User: The target is a DUF2267 domain-containing protein from Streptomyces.

Target sequence: MTFEQLLEKVRYEGAYPARAQAEEVVHAVLAAFGRQLTGDEHVELTARLPQEAAVSFTTEIPAIEPLTGWGFVKDLASHTGGTAATTRWDTGTVLRVVAQLAGEELISRSIVQLPWLRTAVRPR

Starting nanobody sequence: DVQLVESGGGLVQPGGSLRLSCAASESISSIKLLAWYRQGPGEQRELVAVIVGEDRTLYADSVKGRFTISRDNAKNMVYLLMSNLRPEDTAVYYCNRLSGSPWGQGTQVTVSS

Computed backbone of the complex, before any changes:
Amino acid sequence: MTFEQLLEKVRYEGAYPARAQAEEVVHAVLAAFGRQLTGDEHVELTARLPQEAAVSFTTEIPAIEPLTGWGFVKDLASHTGGTAATTRWDTGTVLRVVAQLAGEELISRSIVQLPWLRTAVRPR
Amino acid sequence: DVQLVESGGGLVQPGGSLRLSCAASESISSIKLLAWYRQGPGEQRELVAVIVGEDRTLYADSVKGRFTISRDNAKNMVYLLMSNLRPEDTAVYYCNRLSGSPWGQGTQVTVSS
């Protein structure tokens, strides 16, 4: 899957009005998600993403104390200016599309400490 | 943990080239992700390049086509070959692996006319 195909899927599934908005959402979610993962899952996902997404995902080195639970939602919302609801929608949309691209089992292992995301990223 | 030490920085004219080196204290053959970051004066640290496995490379848009990341497992080295350097490439350059490890001291690159 190319980055353009990833953006088109995100735009459609997230009901974003334009490619530019979908692209901003993808970059913000992936940067925030990259801070939460260490070890093999981060490496495996980086290897499976299109280059532009992989760059966003590796923008920051994972934090020593990764955010868990709703702290992740609050942190991302504060960076984007969104609400908790729009942030959950954006995160779920992006990670669901990424799971289709990179593998649902990999994403399931990657979000084990964020149980609210497991509901949001389930297929169909 | 693996220690990573940057070197090879210096003063260079615009349009010039420079190769940065990152020496590892032990074997890097098992390290699947290695990266270069940079921090300019008053700037946040930003991604420059990543090598994933042996040969998949990723670049920030600002350096794509000008910089090349590579690794030499036999020498325990990671390299950043920088070409067509611009004043905005002036920064301290750091190598790291994706593990939450502390940053090294970095190596200064100054591009000045």

Expert: All structures and binding effects described here are computed predictions, not measurements.

User: What does S99D+G100R do to the binder?

Expert: It is predicted to boost binding, and this variant becomes the working design. In CDR3, Gly100 only grazes the target. Arg100 lies against target loop residues Thr38, Pro62, Ala63, Ile64 and Pro66, hydrogen bonding to Thr38 and the backbones of Gln36 and Ala63. Binder position 99 makes little contact either way. Arginine's reach and hydrogen bond donors plausibly suit these loops, though this step does not separate the mutations.

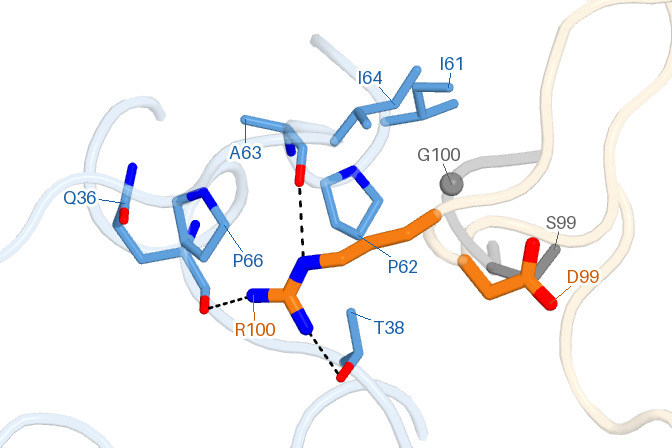
G100R and S99D near target Gln36, Thr38 and Ala63, with old side chains gray, new ones orange and target residues blue. Only one of the repeated predictions is pictured each time, with dashes for its possible hydrogen bonds; the discussion ignores those that don't recur across predictions.

User: What about R56K+L98G?

Expert: Predicted affinity increases, and both mutations are kept. In CDR2, Arg56 hydrogen bonds to the target backbone at Ala47 and Leu49, while Lys56 keeps the Ala47 bond and rests against that residue. Binder Leu98 presses on target His42 and Thr58, whereas Gly98 makes only faint contact. The contacts do not explain the gain, though glycine may give CDR3 room to settle.

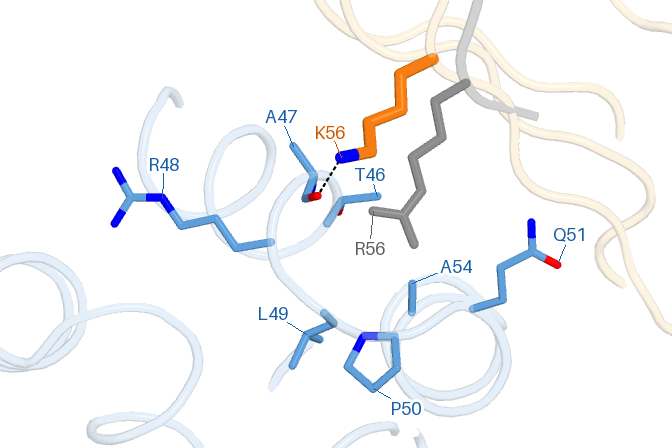
R56K beside target Thr46, Ala47 and Leu49.

User: How does T57Y+L58I+Y59F fare?

Expert: Predicted affinity is about the same, so the working design stays. Binder Leu58 touches target Gln51 and Ala54, and Ile58 shifts to Ala54 and Val55. Binder Phe59 gains a backbone hydrogen bond to target Gln51, while position 57 remains marginal. This looks like an even trade.

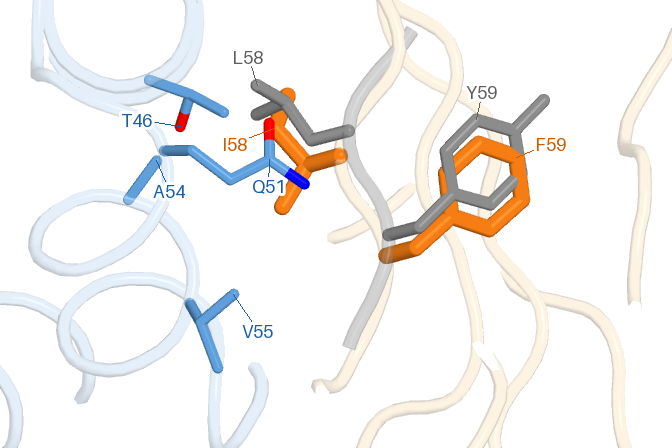
L58I and Y59F near target Gln51, Ala54 and Val55.

User: And L33T+L58Q+G98D?

Expert: These are predicted to diminish binding sharply. Beforehand, binder Leu33 covers target Val43 and Thr46, and binder Leu58 meets target Gln51 and Ala54. The variant cannot be placed reliably, so its contacts are unknown. Making both leucines polar may weaken hydrophobic packing, and the new charge at 98 could also contribute.

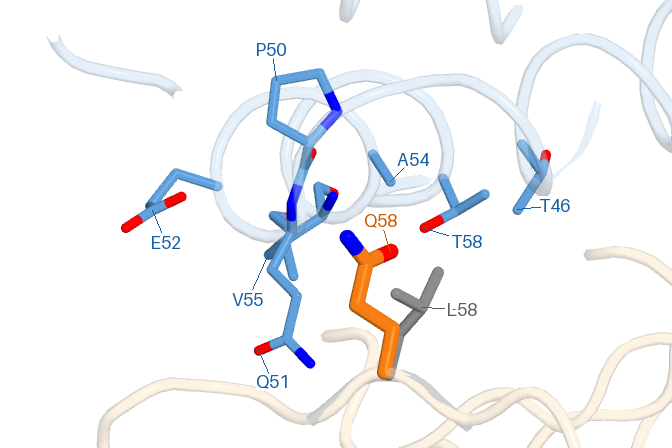
L58Q laid onto the earlier design's pose, near target Gln51 and Ala54.

User: What happens with L33K+Y59L+S101N?

Expert: Predicted affinity is much lower. Binder Lys33 retains leucine's contacts with target Val43 and Thr46 and adds packing and a hydrogen bond with His42. Binder positions 59 and 101 stay peripheral. The contacts show no obvious loss, but holding a charge against a largely nonpolar patch may cost more than the bond returns.

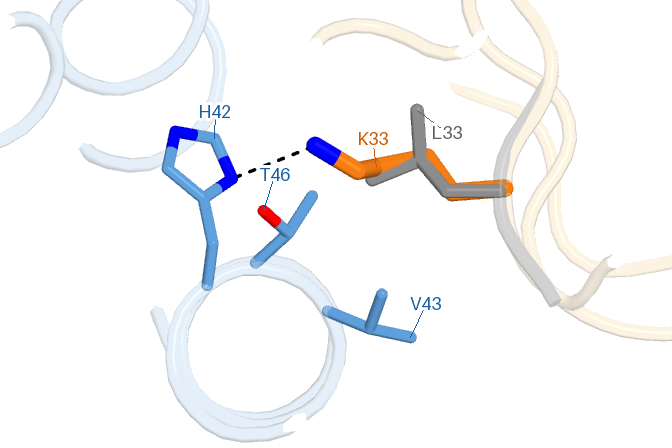
L33K with target His42, Val43 and Thr46.

User: What does E54D+T57E do?

Expert: Predicted affinity is essentially unchanged, and the pair is not adopted. Neither acid at binder position 54 has a lasting target contact, and Glu57, like threonine, only brushes target Gln51.

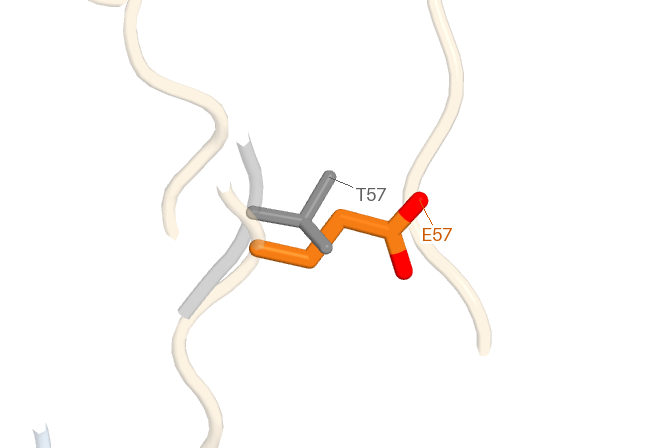
T57E, with no target residue close enough to draw.

User: How about L33P+L58I+R100N?

Expert: Predicted affinity decreases greatly. No dependable pose emerges to compare with binder Leu33 on the target helix and Arg100 on the target loops. Proline may distort CDR1, and asparagine lacks arginine's reach. L58I appeared in an earlier neutral step, making it the less likely cause.

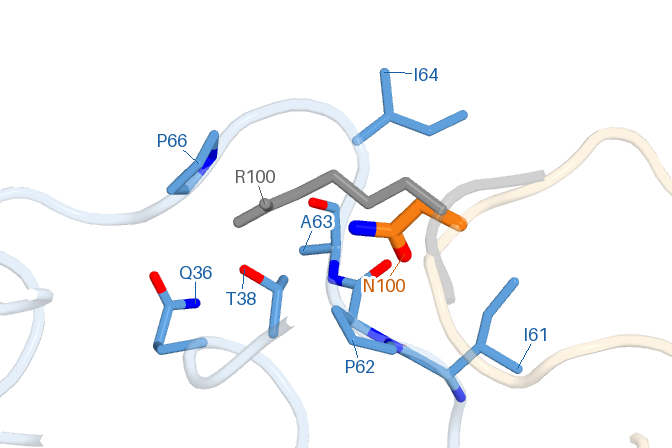
R100N laid onto the earlier design's pose, near target Thr38, Ala63 and Ile64.

User: What comes of G53S+E54D+T57E?

Expert: Predicted affinity is higher, and all three mutations enter the working design. Binder Ser53 lightly touches target Ala47, where glycine had no steady contact, and Asp54 remains out of contact. The backbone of binder Glu57 now hydrogen bonds to target Gln51, and binder Lys56 gains a bond to the target's Leu49 backbone. Since E54D+T57E alone was neutral, G53S makes the difference in this setting, perhaps by steadying the CDR2 turn.

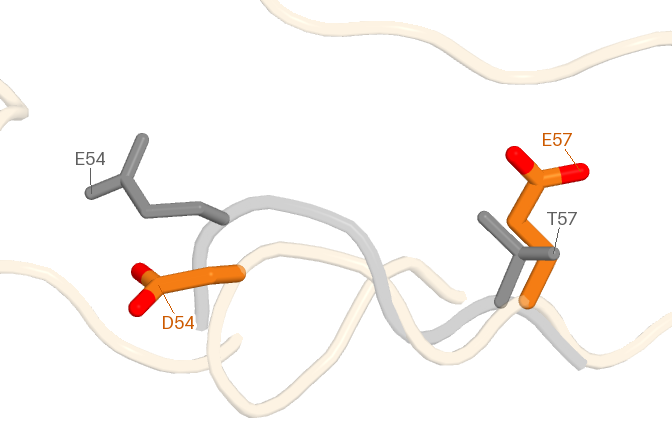
T57E and E54D, with no target residue close enough to draw.

User: What about L58V+R100E?

Expert: Predicted affinity is lower. Binder Val58 trades target Gln51 for Val55 while keeping Ala54. Binder Glu100 rests only on target Ile64, losing arginine's packing with Thr38, Pro62 and Ala63 and its bond to the Ala63 backbone. A carboxylate cannot donate a hydrogen bond to a carbonyl, which may account for part of the decline.

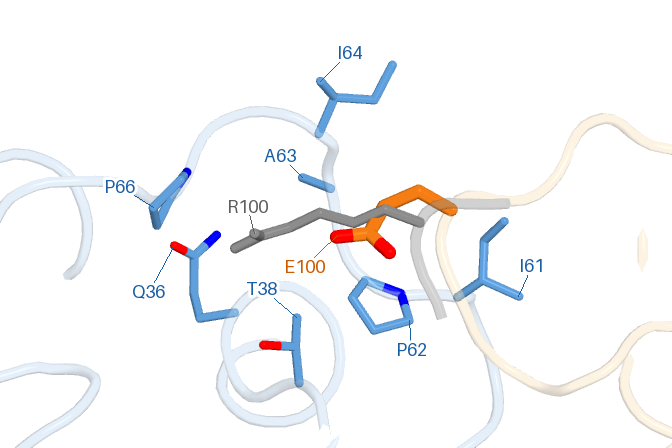
R100E near target Thr38, Pro62, Ala63 and Ile64.

User: And K56Q+D99M?

Expert: This step is predicted to diminish binding greatly. Binder Gln56 still touches target Ala47 but loses lysine's bonds to the Ala47 and Leu49 backbones. Binder Met99 reaches target His42 and Val43, unlike aspartate, while neighboring Arg100 slips off target Pro62. The added hydrophobic contact apparently cannot offset these losses.

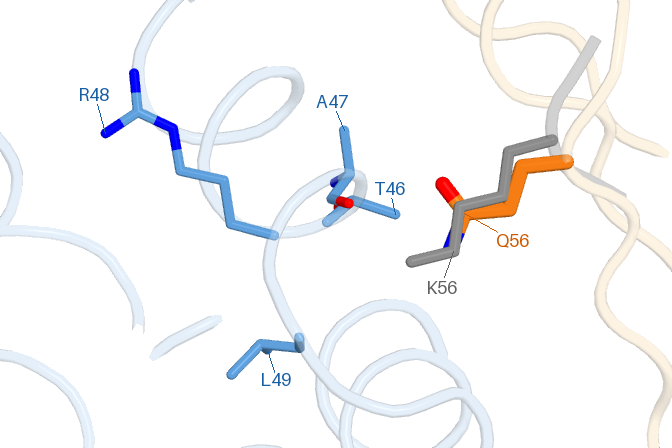
K56Q beside target Ala47 and Leu49.

User: How does V52H+D99P+R100K turn out?

Expert: Predicted affinity decreases steeply, and the variant's placement is uncertain. In the working design, binder Val52 sits against target Thr46 and Ala47, where histidine may be too bulky or polar. Proline could reshape CDR3, and lysine keeps arginine's charge without its flat guanidinium group. Any of these might matter.

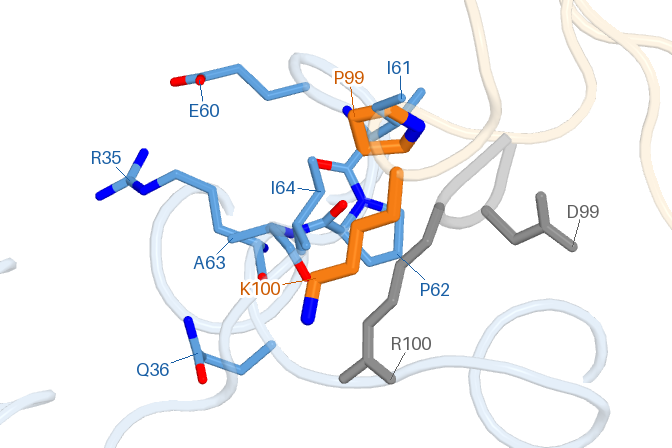
R100K and D99P laid onto the earlier design's pose, near target Ile61, Pro62 and Ala63.

User: What does K56R+G98L do?

Expert: Predicted affinity is far lower with these starting residues restored. Binder Arg56 adds a bond to the target's Thr46 backbone, and binder Leu98 regains target His42 and Thr58. However, binder position 56 stops packing against target Ala47, and binder Val52 loses target Thr46. This agrees with the second step: extra hydrogen bonds need not mean a better fit.

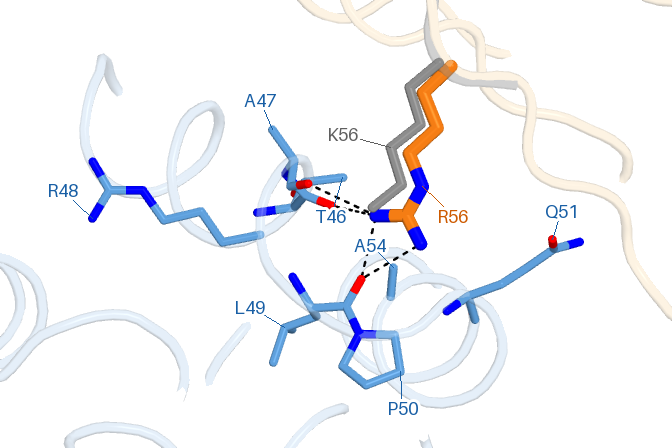
K56R beside target Thr46, Ala47 and Leu49.

User: What happens with V52L+G98W?

Expert: The pair is predicted to diminish binding substantially. Binder Leu52 keeps valine's partners, and Trp98 spreads over target Thr38, His42, Thr58, Ile61 and Pro62, far beyond glycine's reach. Meanwhile, binder Lys56 and Asn96 lose their packing against target Ala47 and Ile61, respectively. The large ring may wedge other parts of the interface apart.

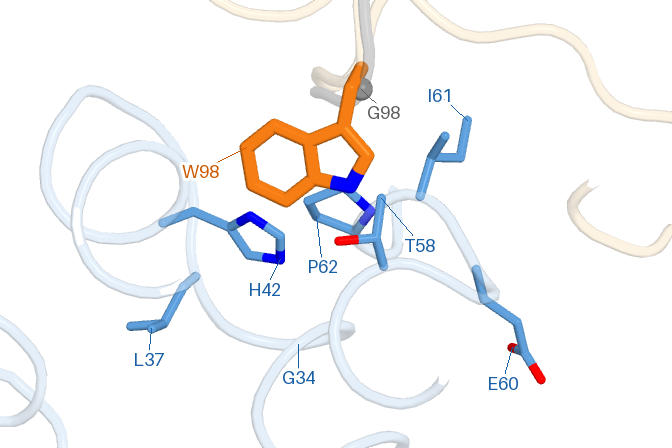
G98W among target His42, Thr58, Ile61 and Pro62.

User: How about G98F+R100F?

Expert: Predicted affinity decreases sharply. Binder Phe98 gains packing around target His42 and Ile61, while Phe100 stays on the loops without arginine's bond to target Ala63. Binder Lys32 gains a salt bridge to target Asp40, but binder Val52 leaves target Thr46 and Ala47. Crowding at 98 and the missing donor at 100 are both plausible causes.

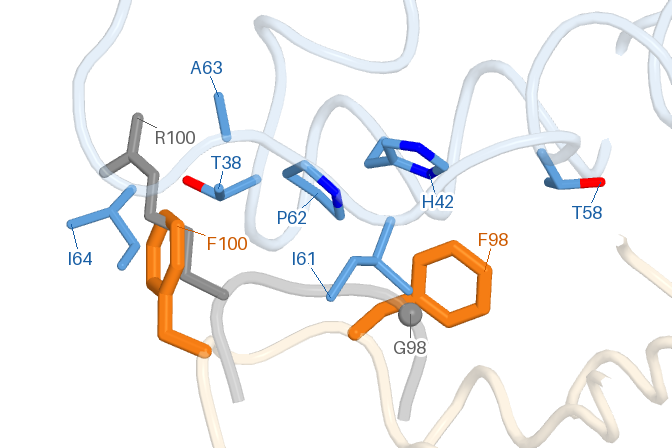
R100F and G98F near target Thr38, His42, Ile61 and Ala63.

User: And D99S+R100G?

Expert: Predicted affinity is much lower. Binder Ser99 and Gly100 merely skim the target, so arginine's loop packing and its bond to target Ala63 disappear. This undoes the first step and supports the value of that pair.

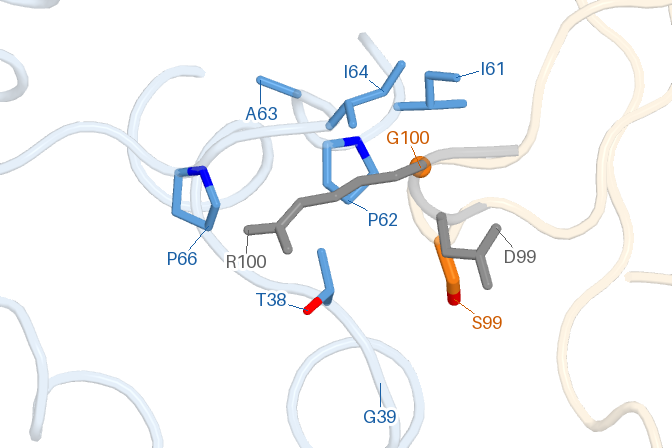
R100G and D99S near target Thr38, Pro62 and Ala63.

User: What comes of L33I+D99E+S101E?

Expert: It is predicted to diminish binding greatly. Binder Ile33 keeps leucine's partners, Glu99 remains marginal, and Glu101 loses serine's faint touch on target Ile61. Binder Arg100 loses target Thr38, while binder Lys56 gains a bond to the target's Thr46 backbone. These modest shifts do not explain so large an effect.

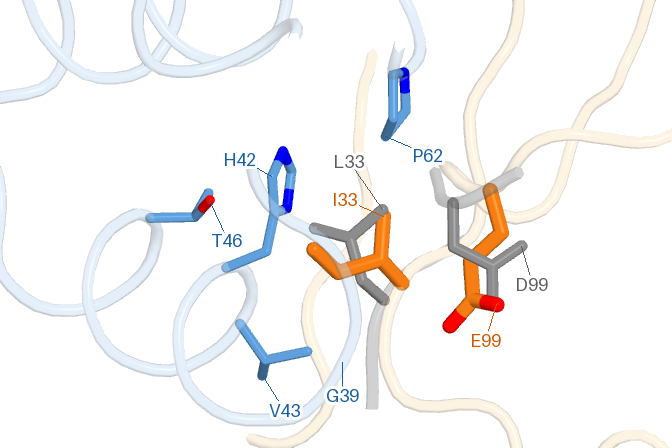
L33I and D99E near target Val43, Thr46 and Pro62.

User: How does D99T+R100Y fare?

Expert: Predicted affinity decreases. Binder Thr99 is as peripheral as aspartate. Binder Tyr100 retains target Thr38 and Ile64 but gives up Pro62 and Ala63, including the backbone bond. The ring seems to replace only part of what arginine provides.

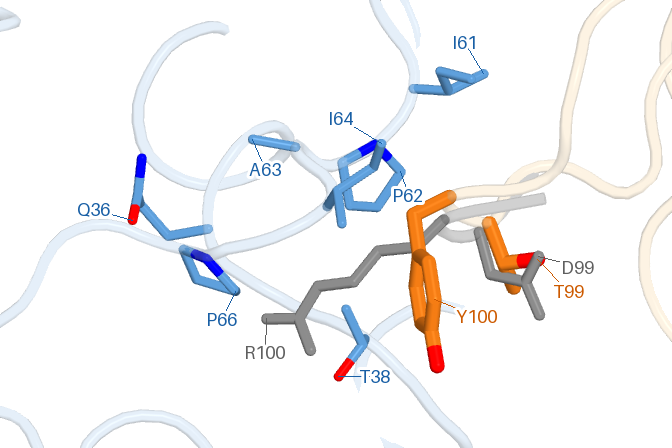
R100Y and D99T near target Thr38, Ala63 and Ile64.

User: What about L33E+D99G+S101T?

Expert: Predicted affinity is far lower. Binder Glu33 hydrogen bonds to target His42 and keeps Val43 but loses Thr46, while binder positions 99 and 101 contribute little contact. Despite some gains elsewhere, the binder's framework loses the Tyr37 bond to target Thr58 and Leu47 packing on target Val55, and binder Asn96 leaves target Ile61. A charge at 33 may help unsettle this face.

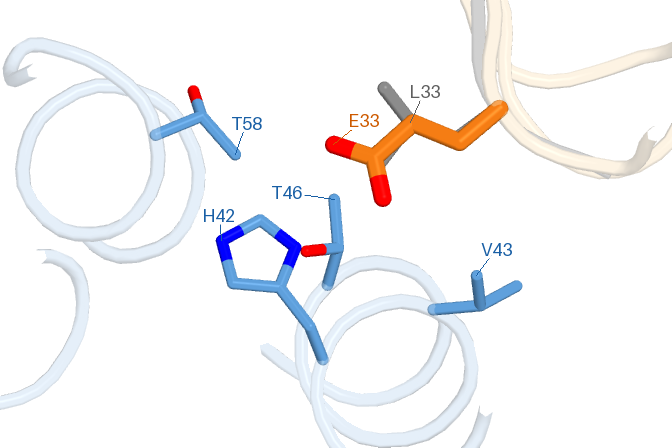
L33E with target His42, Val43, Thr46 and Thr58.

User: What does S53D+Y59F+R100Y do?

Expert: It is predicted to diminish binding. Binder Asp53 loses serine's light touch on target Ala47, Phe59 stays marginal, and Tyr100 holds only target Ile64. Binder Val52 also parts from target Thr46 and Ala47, although binder Lys56 gains a bond to that threonine's backbone. Both CDR2 and CDR3 may share the cost.

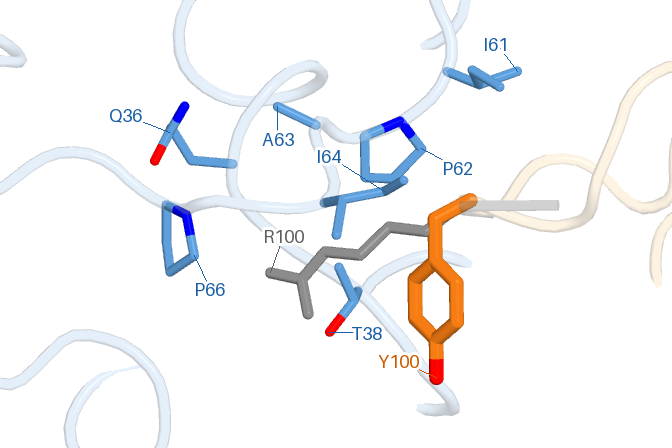
R100Y near target Thr38, Ala63 and Ile64.

User: Which design is best overall?

Expert: The working design carrying G53S+E54D+R56K+T57E+L98G+S99D+G100R has much higher predicted affinity than the start, with a confidently modelled interface.

Its sequence is: DVQLVESGGGLVQPGGSLRLSCAASESISSIKLLAWYRQGPGEQRELVAVIVSDDKELYADSVKGRFTISRDNAKNMVYLLMSNLRPEDTAVYYCNRGDRSPWGQGTQVTVSS

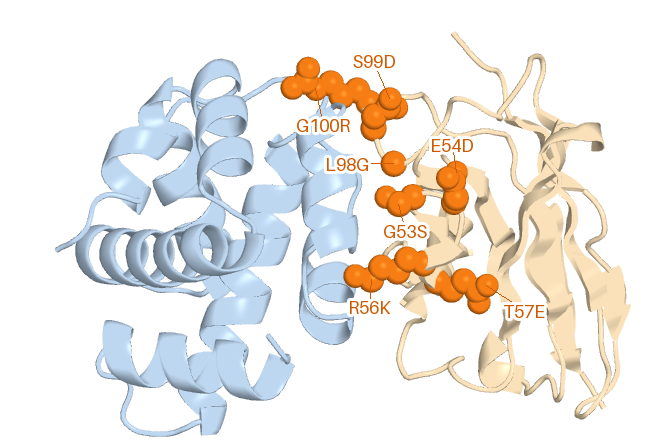
The final complex, with the target pale blue, the binder pale orange and side chains that differ from the start as orange spheres.

User: What does this target want from a binder?

Expert: The predictions favor long, positively charged hydrogen bond donors that reach the target's backbone. Binder Arg100 bonds to target Ala63 while lying across Thr38, Pro62 and Ile64, and binder Lys56 bonds to target Ala47 and Leu49. Ser53 appears to support the CDR2 arrangement in which binder Glu57 bonds through its backbone to target Gln51.

They also favor aliphatic side chains along the target's helices: binder Leu33 on Val43 and Thr46, binder Val52 on Thr46 and Ala47, binder Leu58 on Gln51 and Ala54, and binder Leu47 on Val55 and Thr58. Binder Tyr37, Asn96 and Trp103 surround target Ile61, though no step varies them.

The predictions favor keeping glycine at binder position 98 and avoiding bulk there, even when it adds contacts. They also argue against replacing Leu33, Lys56, Asp99 or Arg100, even with similar residues, although each such replacement comes with other mutations, so its individual cost is uncertain.